User: The target is a bacterial EndoU nuclease family protein from Anoxybacillus amylolyticus: MFPKHMGEGEIKNLIMESVEKGKIRTKHPDGTMEYVYNPNKYGISEMITVVSKDGIIRTSYPIKGSSAVTKK

The starting binder is a nanobody: QVQLVESGGGLVQAGDSLRLSCAASGRTDIIVAMAWFRQAPGKEREFVAAILWNGGRTYYADSVRGRFTISKDNAKNTVNLRMNSLKSEDTAIYYCAAMLPGFESDPYDEKDYNYWGQGTQVTVSS

A model of the two together, with the target as the first chain:
């Protein structure tokens, strides 16, 4: 879950940054790709963005930093 | 940080065939689709063909369907456009474009493409 103080535009911009500058860590057999990105801002040190085979962003969430949920 | 370089343009006669190539470099691992657009002098740039990088699904403008074939070569990070049965109305600068992941994806819409080549001229004389 992204920090409450981020506006929708800021969240969308960060997610776009994560696919342009991040690394593809996982390519699934169905074509789904997982990007890992370390923005080091907004209280987020690491985030995941999941992209379908057609290039559509399905979900994105922080995994490390003060804004991250402790579950995986 | 994707660079695209087109090649293969030239002067041909109506009825001829021509093959365009687009070489991608840089962060090519993030490309989800590649496309060709074209622009004739004094006209708006228009969609020609696109191919999804994963799965290889293709899309064509009605004006080129059946005559043009888009294909990709994963080993060389290249996309090719084979143009058969060329007509004078195919004369244009042909641009290669690359799409990154986004919240929406329309292979026909130039606004969804993030990186563009410099273009290669195709001239078809009768």
């Amino acid at each position: 879950m992204f920090p409450k103080h981020m506006g929708e535009g800021e969240i969308k911009n960060l997610i776009m940054e994560s696919v342009e500058k991040g690394k593809i860590r996982t390519k699934h057999p169905d074509g789904t790709m997982e990007y890992v990105y370390n923005p080091n801002k907004y209280g987020i040190s690491e985030m995941i963005t999941v992209v379908s085979k057609d290039g559509i962003i399905r979900t994105s969430y922080p995994i490390k930093g003060s804004s991250a949920v402790t579950k995986k | 940080q994707v660079q695209l370089v087109e090649s293969g343009g030239g002067l041909v006669q109506a009825g001829d065939s021509l093959r365009l190539s687009c070489a991608a470099s840089g962060r090519t691992d993030i490309i989800v689709a590649m496309a060709w657009f074209r622009q004739a002098p004094g006209k708006e740039r228009e969609f020609v063909a696109a191919i999804l990088w994963n799965g290889g699904r293709t899309y064509y403008a009605d004006s080129v369907r059946g005559r043009f074939t888009i294909s990709k070569d994963n080993a060389k990070n290249t996309v090719n456009l084979r143009m058969n049965s060329l007509k004078s109305e195919d004369t244009a600068i042909y641009y290669c474009a690359a799409m990154l992941p986004g919240f929406e994806s329309d292979p026909y819409d130039e606004k969804d493409y993030n990186y563009w080549g410099q273009g290669t001229q195709v001239t078809v004389s009768s």

How does it sit?

Advisor: With each chain numbered sequentially, the binder's CDR3 supplies much of the interface. Its Phe103 nestles among target Lys12, Ile15, Met16 and Ile57, beside backbone hydrogen bonds from binder Gly102. CDR1 lies near target Glu20, where a helix ends, and CDR2 reaches target Lys53. Every structure and binding effect here comes from computation, not experiment.

User: What about N54S with G102R? Binder Asn54 touches target Lys53 and hydrogen-bonds to target Gly31's backbone; binder Gly102 pairs with the backbone of target Gly55 and Ile57.

Advisor: Predicted binding is essentially unchanged, so the starting design remains the incumbent, the best so far. Ser54 keeps only the Lys53 contact. Arg102 preserves the pairing, which needs no particular side chain.

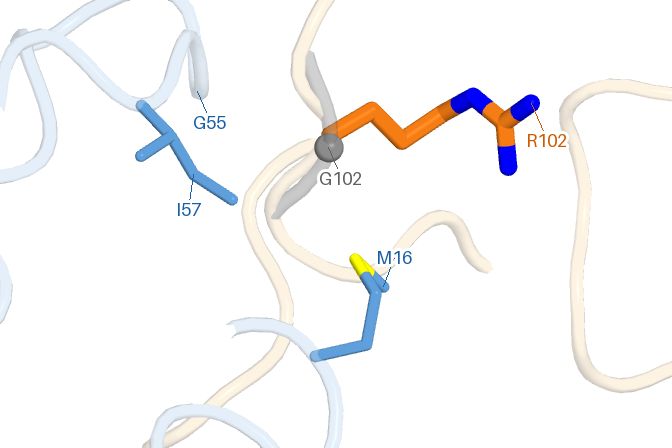
G102R near target Met16, Gly55 and Ile57, with the old side chain gray, the new orange and target residues blue. Here and below, any dashes link polar atoms that lie close in one sampled model; the description keeps to bonds found in a majority of the models.

User: And D29N, V32A and P101Q? In the binder, Asp29 grazes target Ile24, Val32 meets target Gly55, and Pro101 rests against target Val19, Tyr35 and Val51.

Advisor: This variant underperforms badly in silico and cannot be placed reliably. Polar glutamine may suit proline's hydrophobic surroundings poorly, but the substitutions cannot be separated.

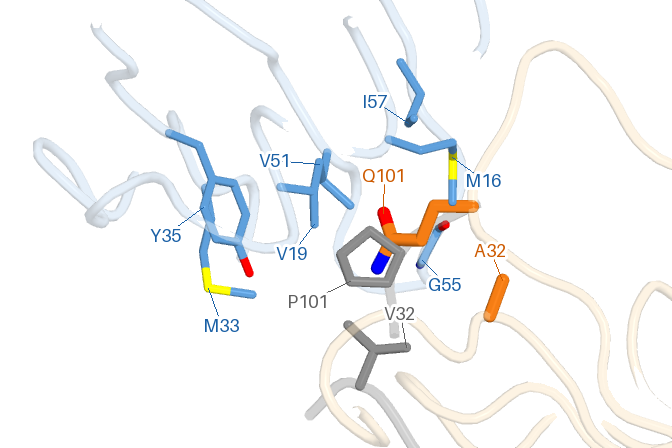
P101Q and V32A amid target Val19, Tyr35, Val51 and Gly55.

User: What does I30E do? The binder's Ile30 leans on target Glu20.

Advisor: It is expected to reduce affinity sharply. No dependable pose emerges, though repulsion between neighboring carboxylates is a plausible cause.

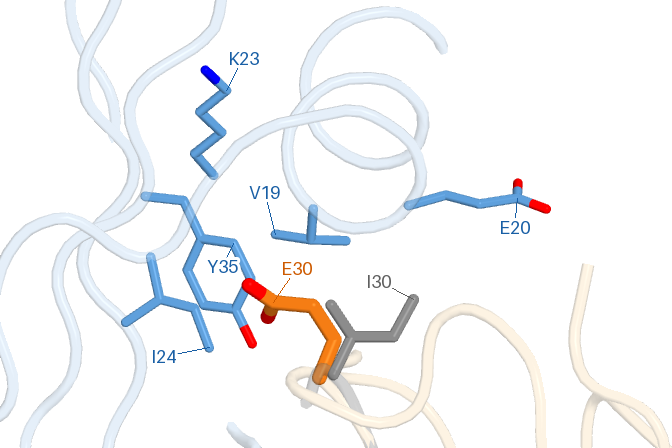
I30E, laid onto the earlier design's pose, near target Val19, Glu20 and Tyr35.

User: How about I30Y with Y115D? Both binder residues contact target Glu20, Tyr115 through a hydrogen bond.

Advisor: The pair is predicted to diminish binding greatly, and its placement is uncertain. Tyr30 might crowd the helix end, or Asp115 might repel Glu20.

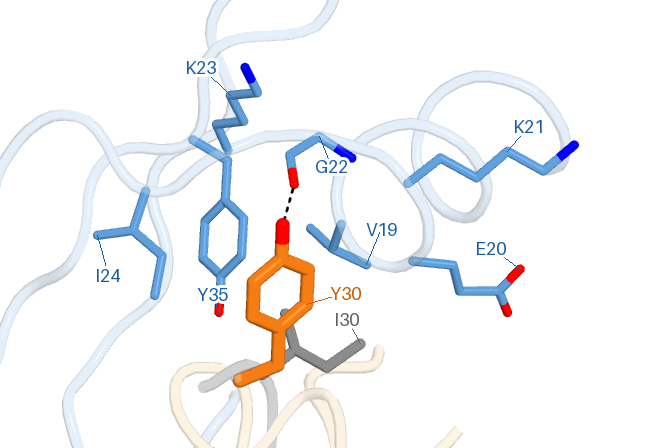
I30Y near target Glu20, Gly22, Ile24 and Tyr35.

User: And I30K, at that same contact with target Glu20?

Advisor: It underperforms the incumbent in silico. Lys30 hydrogen-bonds to the backbone of target Glu20 and Gly22 and touches Tyr35. However, binder Arg27 loses its bond to Gly22, and binder Tyr115 its bond to Glu20, which may outweigh the gain.

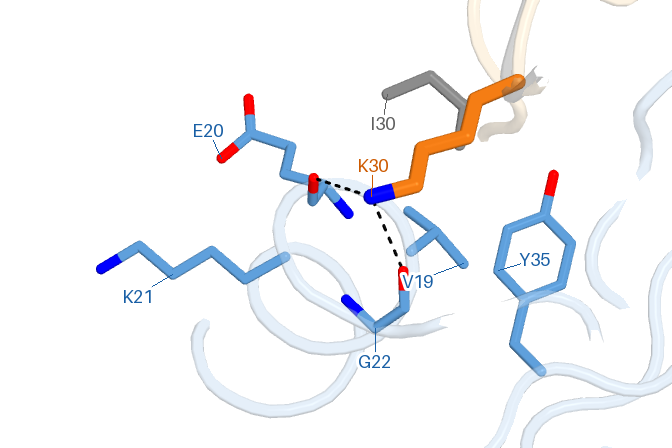
I30K beside target Glu20, Gly22 and Tyr35.

User: What about F103Y, where the binder's ring sits among target Lys12, Ile15, Met16 and Ile57?

Advisor: Affinity is expected to fall. Tyr103 keeps those neighbors and hydrogen-bonds to Lys12's backbone, while binder Asn54 loses its packing against target Lys53. The new bond may not repay the cost of putting a hydroxyl in a largely hydrophobic pocket.

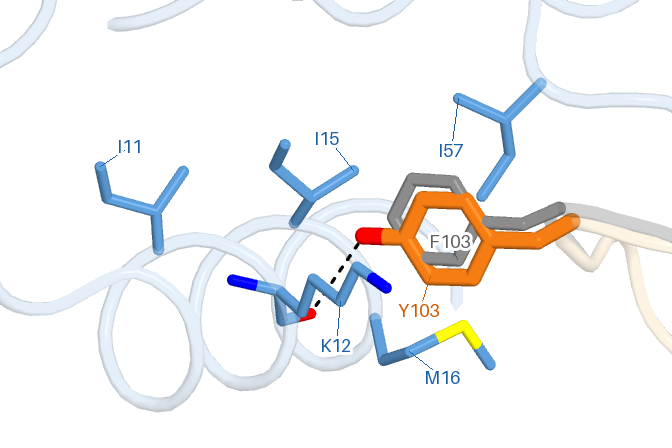
F103Y among target Lys12, Ile15, Met16 and Ile57.

User: Suppose G102R accompanies S105I? Binder Gly102 makes the backbone pairing, and binder Ser105 touches target Ile56.

Advisor: Together they are predicted to boost binding, and both enter the incumbent. Arg102 keeps the pairing, while Ile105 covers target Gly55 and Ile56. Binder Asn54 gains a bond to target Lys53's backbone, though binder Arg27 releases target Glu20 and binder Pro101 leaves target Tyr35. Better hydrophobic packing is a reasonable explanation, but neither substitution is tested alone.

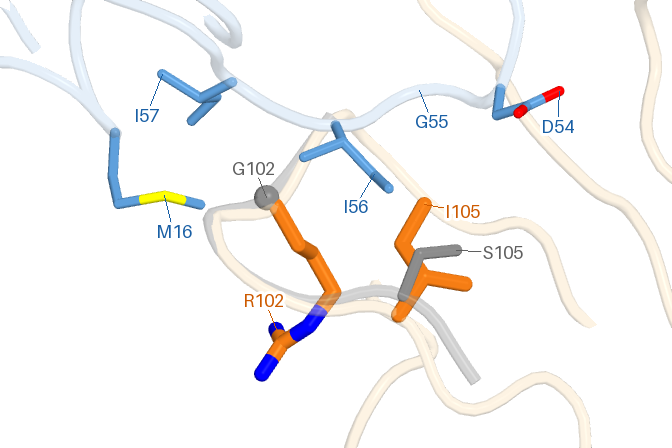
G102R and S105I near target Met16, Gly55, Ile56 and Ile57.

User: What of V32I with N54S? Binder Val32 meets target Gly55, and binder Asn54 now packs and hydrogen-bonds with target Lys53.

Advisor: This variant performs like the incumbent in silico and is not kept. Ile32 still meets Gly55, while Ser54 only skims target Lys53 and Asp54, suggesting the lost bond matters little.

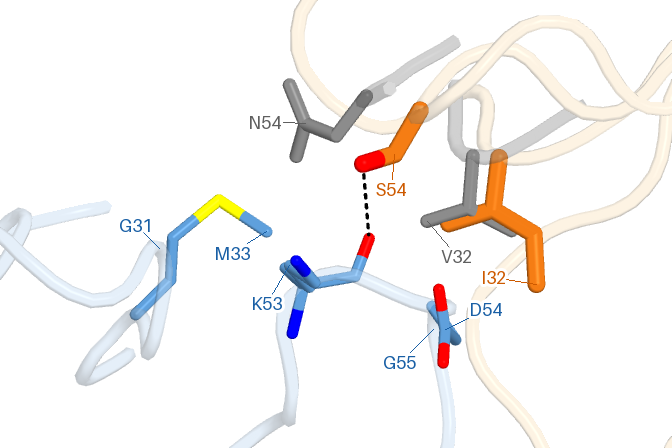
N54S and V32I near target Lys53, Asp54 and Gly55.

User: And D29L with I30K? Binder Asp29 now rests on target Ile24, and binder Ile30 on target Glu20.

Advisor: No real change in affinity is expected, so the incumbent stays. Leu29 brushes target Ile24 and Met33. Lys30 bonds to the backbone of target Val19, Glu20 and Gly22 and touches Tyr35, but binder Tyr115 loses its bond to Glu20. These changes may cancel.

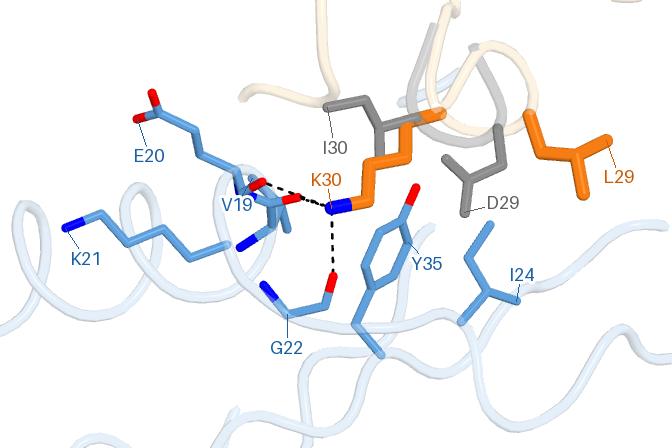
I30K and D29L near target Val19, Glu20, Gly22 and Ile24.

User: What does V32I do alone, opposite target Gly55?

Advisor: It is predicted to leave binding about level, and is set aside. The extra carbon apparently fits but finds no new partner.

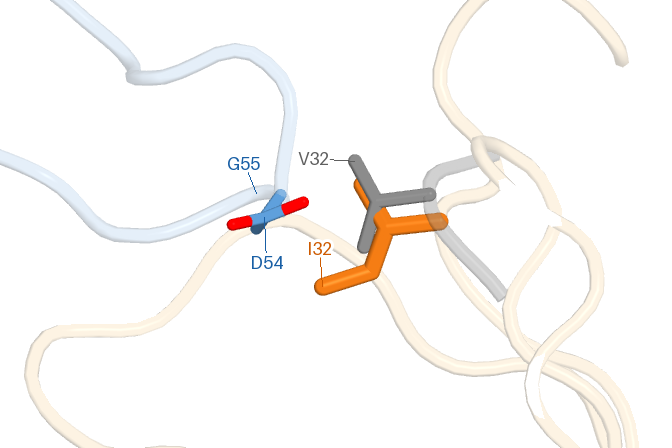
V32I beside target Asp54 and Gly55.

User: How about P101R, I105E and Y115N? Binder Pro101 touches target Val19 and Val51, binder Ile105 covers target Gly55 and Ile56, and binder Tyr115 bonds to target Glu20.

Advisor: A steep loss of affinity is expected, with no trustworthy pose. Charges on hydrophobic contacts are likely culprits, although no single substitution can be blamed.

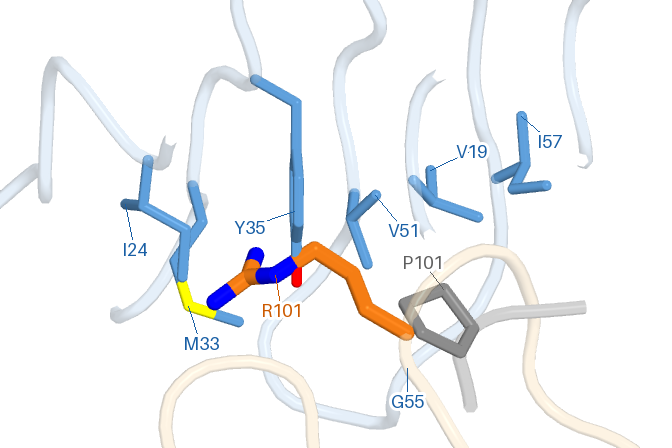
P101R, laid onto the earlier design's pose, near target Val19, Tyr35 and Val51.

User: And V32I with M34T? Binder Val32 faces target Gly55, while binder Met34 has no lasting contact with the target.

Advisor: The variant ties in silico, leaving the incumbent in place. Ile32 meets Gly55 as before, and Thr34 likewise stays off the interface.

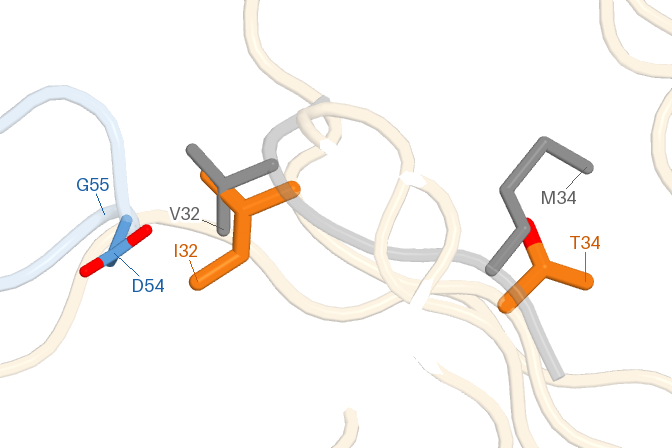
V32I and M34T, with target Asp54 and Gly55.

User: What about F103W with Y115F? Binder Phe103 fills the pocket by target Ile15 and Met16, and binder Tyr115 bonds to target Glu20.

Advisor: They are predicted to diminish binding. Trp103 keeps the same neighbors, while Phe115, lacking the hydroxyl, only grazes Glu20. Either the larger ring or the missing bond could be responsible.

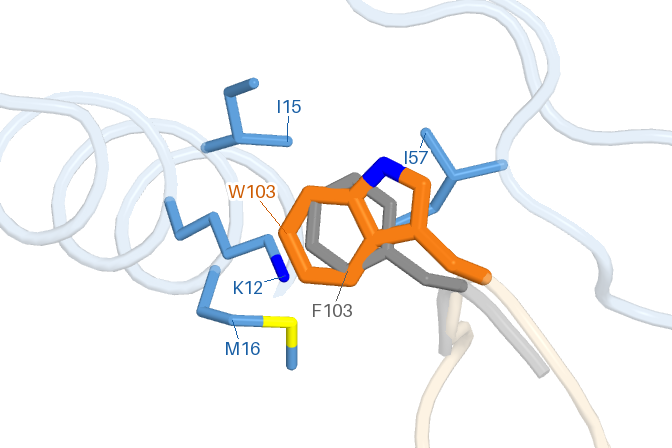
F103W among target Lys12, Ile15, Met16 and Ile57.

User: Suppose D29L and I30K come with L52R? Binder Asp29 and Ile30 touch target Ile24 and Glu20 respectively; binder Leu52, in CDR2, makes no persistent contact.

Advisor: This variant outperforms the incumbent in silico and replaces it. Leu29 and Lys30 sit as they did when paired. Arg52 bonds to target Asp54's backbone, and binder Asn54 switches its bond from target Lys53 to Asp54. Binder Arg27 and Tyr115 lose their bonds to target Gly22 and Glu20. Since the pair alone is neutral, L52R makes the difference here, perhaps by securing that acidic loop position.

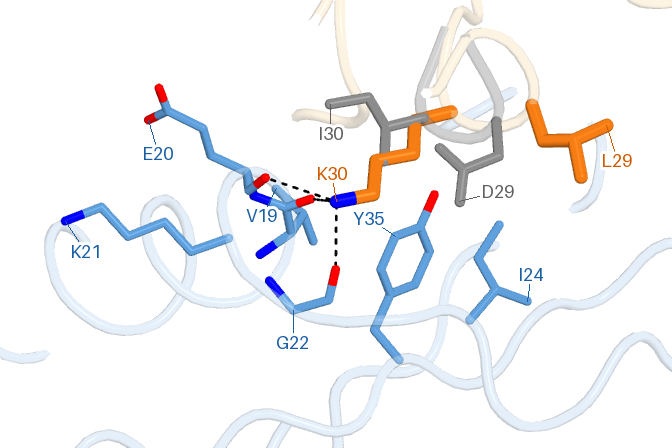
I30K and D29L beside target Val19, Glu20, Gly22 and Tyr35.

User: And R27E? Binder Arg27 now just brushes target Lys21 and Gly22.

Advisor: It is expected to enhance affinity and joins the incumbent. Glu27 merely skims target Glu20 and Gly22, so contacts do not explain the gain. A better charge balance near binder Lys30 and target Lys21 is one possibility.

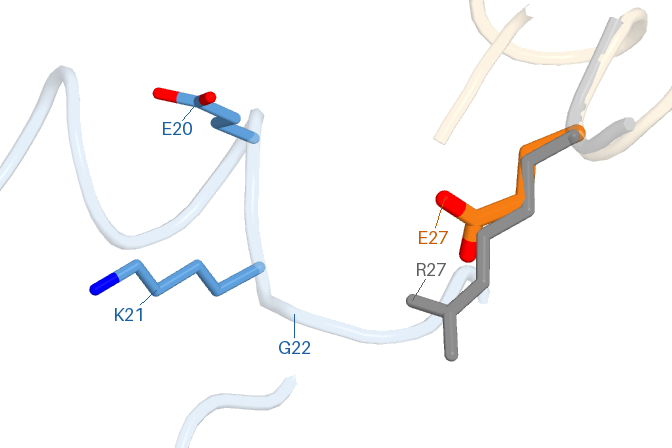
R27E near target Glu20, Lys21 and Gly22.

User: What about K30I? Binder Lys30 bonds to the backbone of target Val19, Glu20 and Gly22 and touches Tyr35.

Advisor: The reversion is predicted to diminish binding severely, so Lys30 stays. Ile30 lies against target Ile24, Met33 and Tyr35 without those bonds. Isoleucine serves earlier designs well, so context seems to matter: with binder Arg27 gone, lysine may now be the anchor at the helix end.

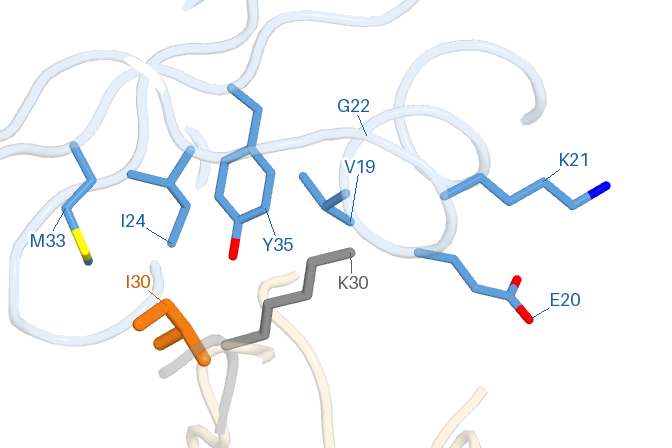
K30I amid target Val19, Glu20, Gly22, Ile24, Met33 and Tyr35.

User: Which design is best overall?

Advisor: The one carrying R27E, D29L, I30K, L52R, G102R and S105I, which far outperforms the start in silico and has a confidently modelled interface: QVQLVESGGGLVQAGDSLRLSCAASGETLKIVAMAWFRQAPGKEREFVAAIRWNGGRTYYADSVRGRFTISKDNAKNTVNLRMNSLKSEDTAIYYCAAMLPRFEIDPYDEKDYNYWGQGTQVTVSS

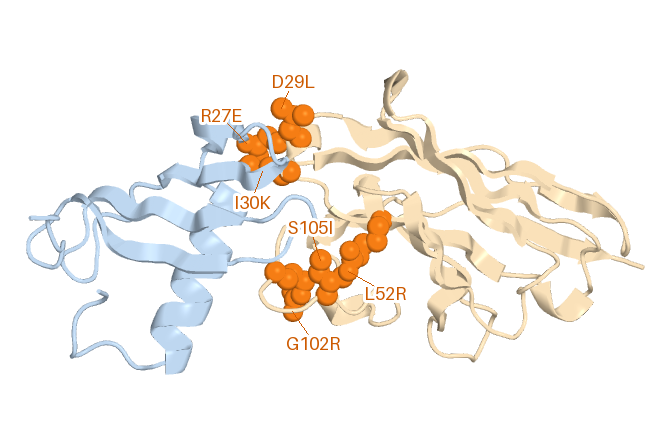
The final complex, target pale blue and binder pale orange, with side chains that differ from the start as orange spheres.

User: What does this target want from a binder?

Advisor: The predictions favor a largely hydrophobic CDR3: Phe103 in the pocket of target Lys12, Ile15, Met16 and Ile57, Pro101 against target Val19, Tyr35 and Val51, and Ile105 over target Gly55 and Ile56. Binder position 102 pairs with the backbone of target Gly55 and Ile57, and accepts arginine, which also reaches target Met16.

Around that core, they favor binder Lys30 bonding to the target's helix end, but only alongside the other substitutions. Binder Glu27 and Arg52 help too, though neither is a firm contact in the final model. Binder position 32 takes valine or isoleucine, and position 54 asparagine or serine.

They disfavor glutamate at binder position 30, near target Glu20, and rings larger or more polar than phenylalanine at 103. Polar or charged replacements at 101, and glutamate at 105, also look risky, although the evidence for these and for tryptophan at 103 comes only from combined substitutions.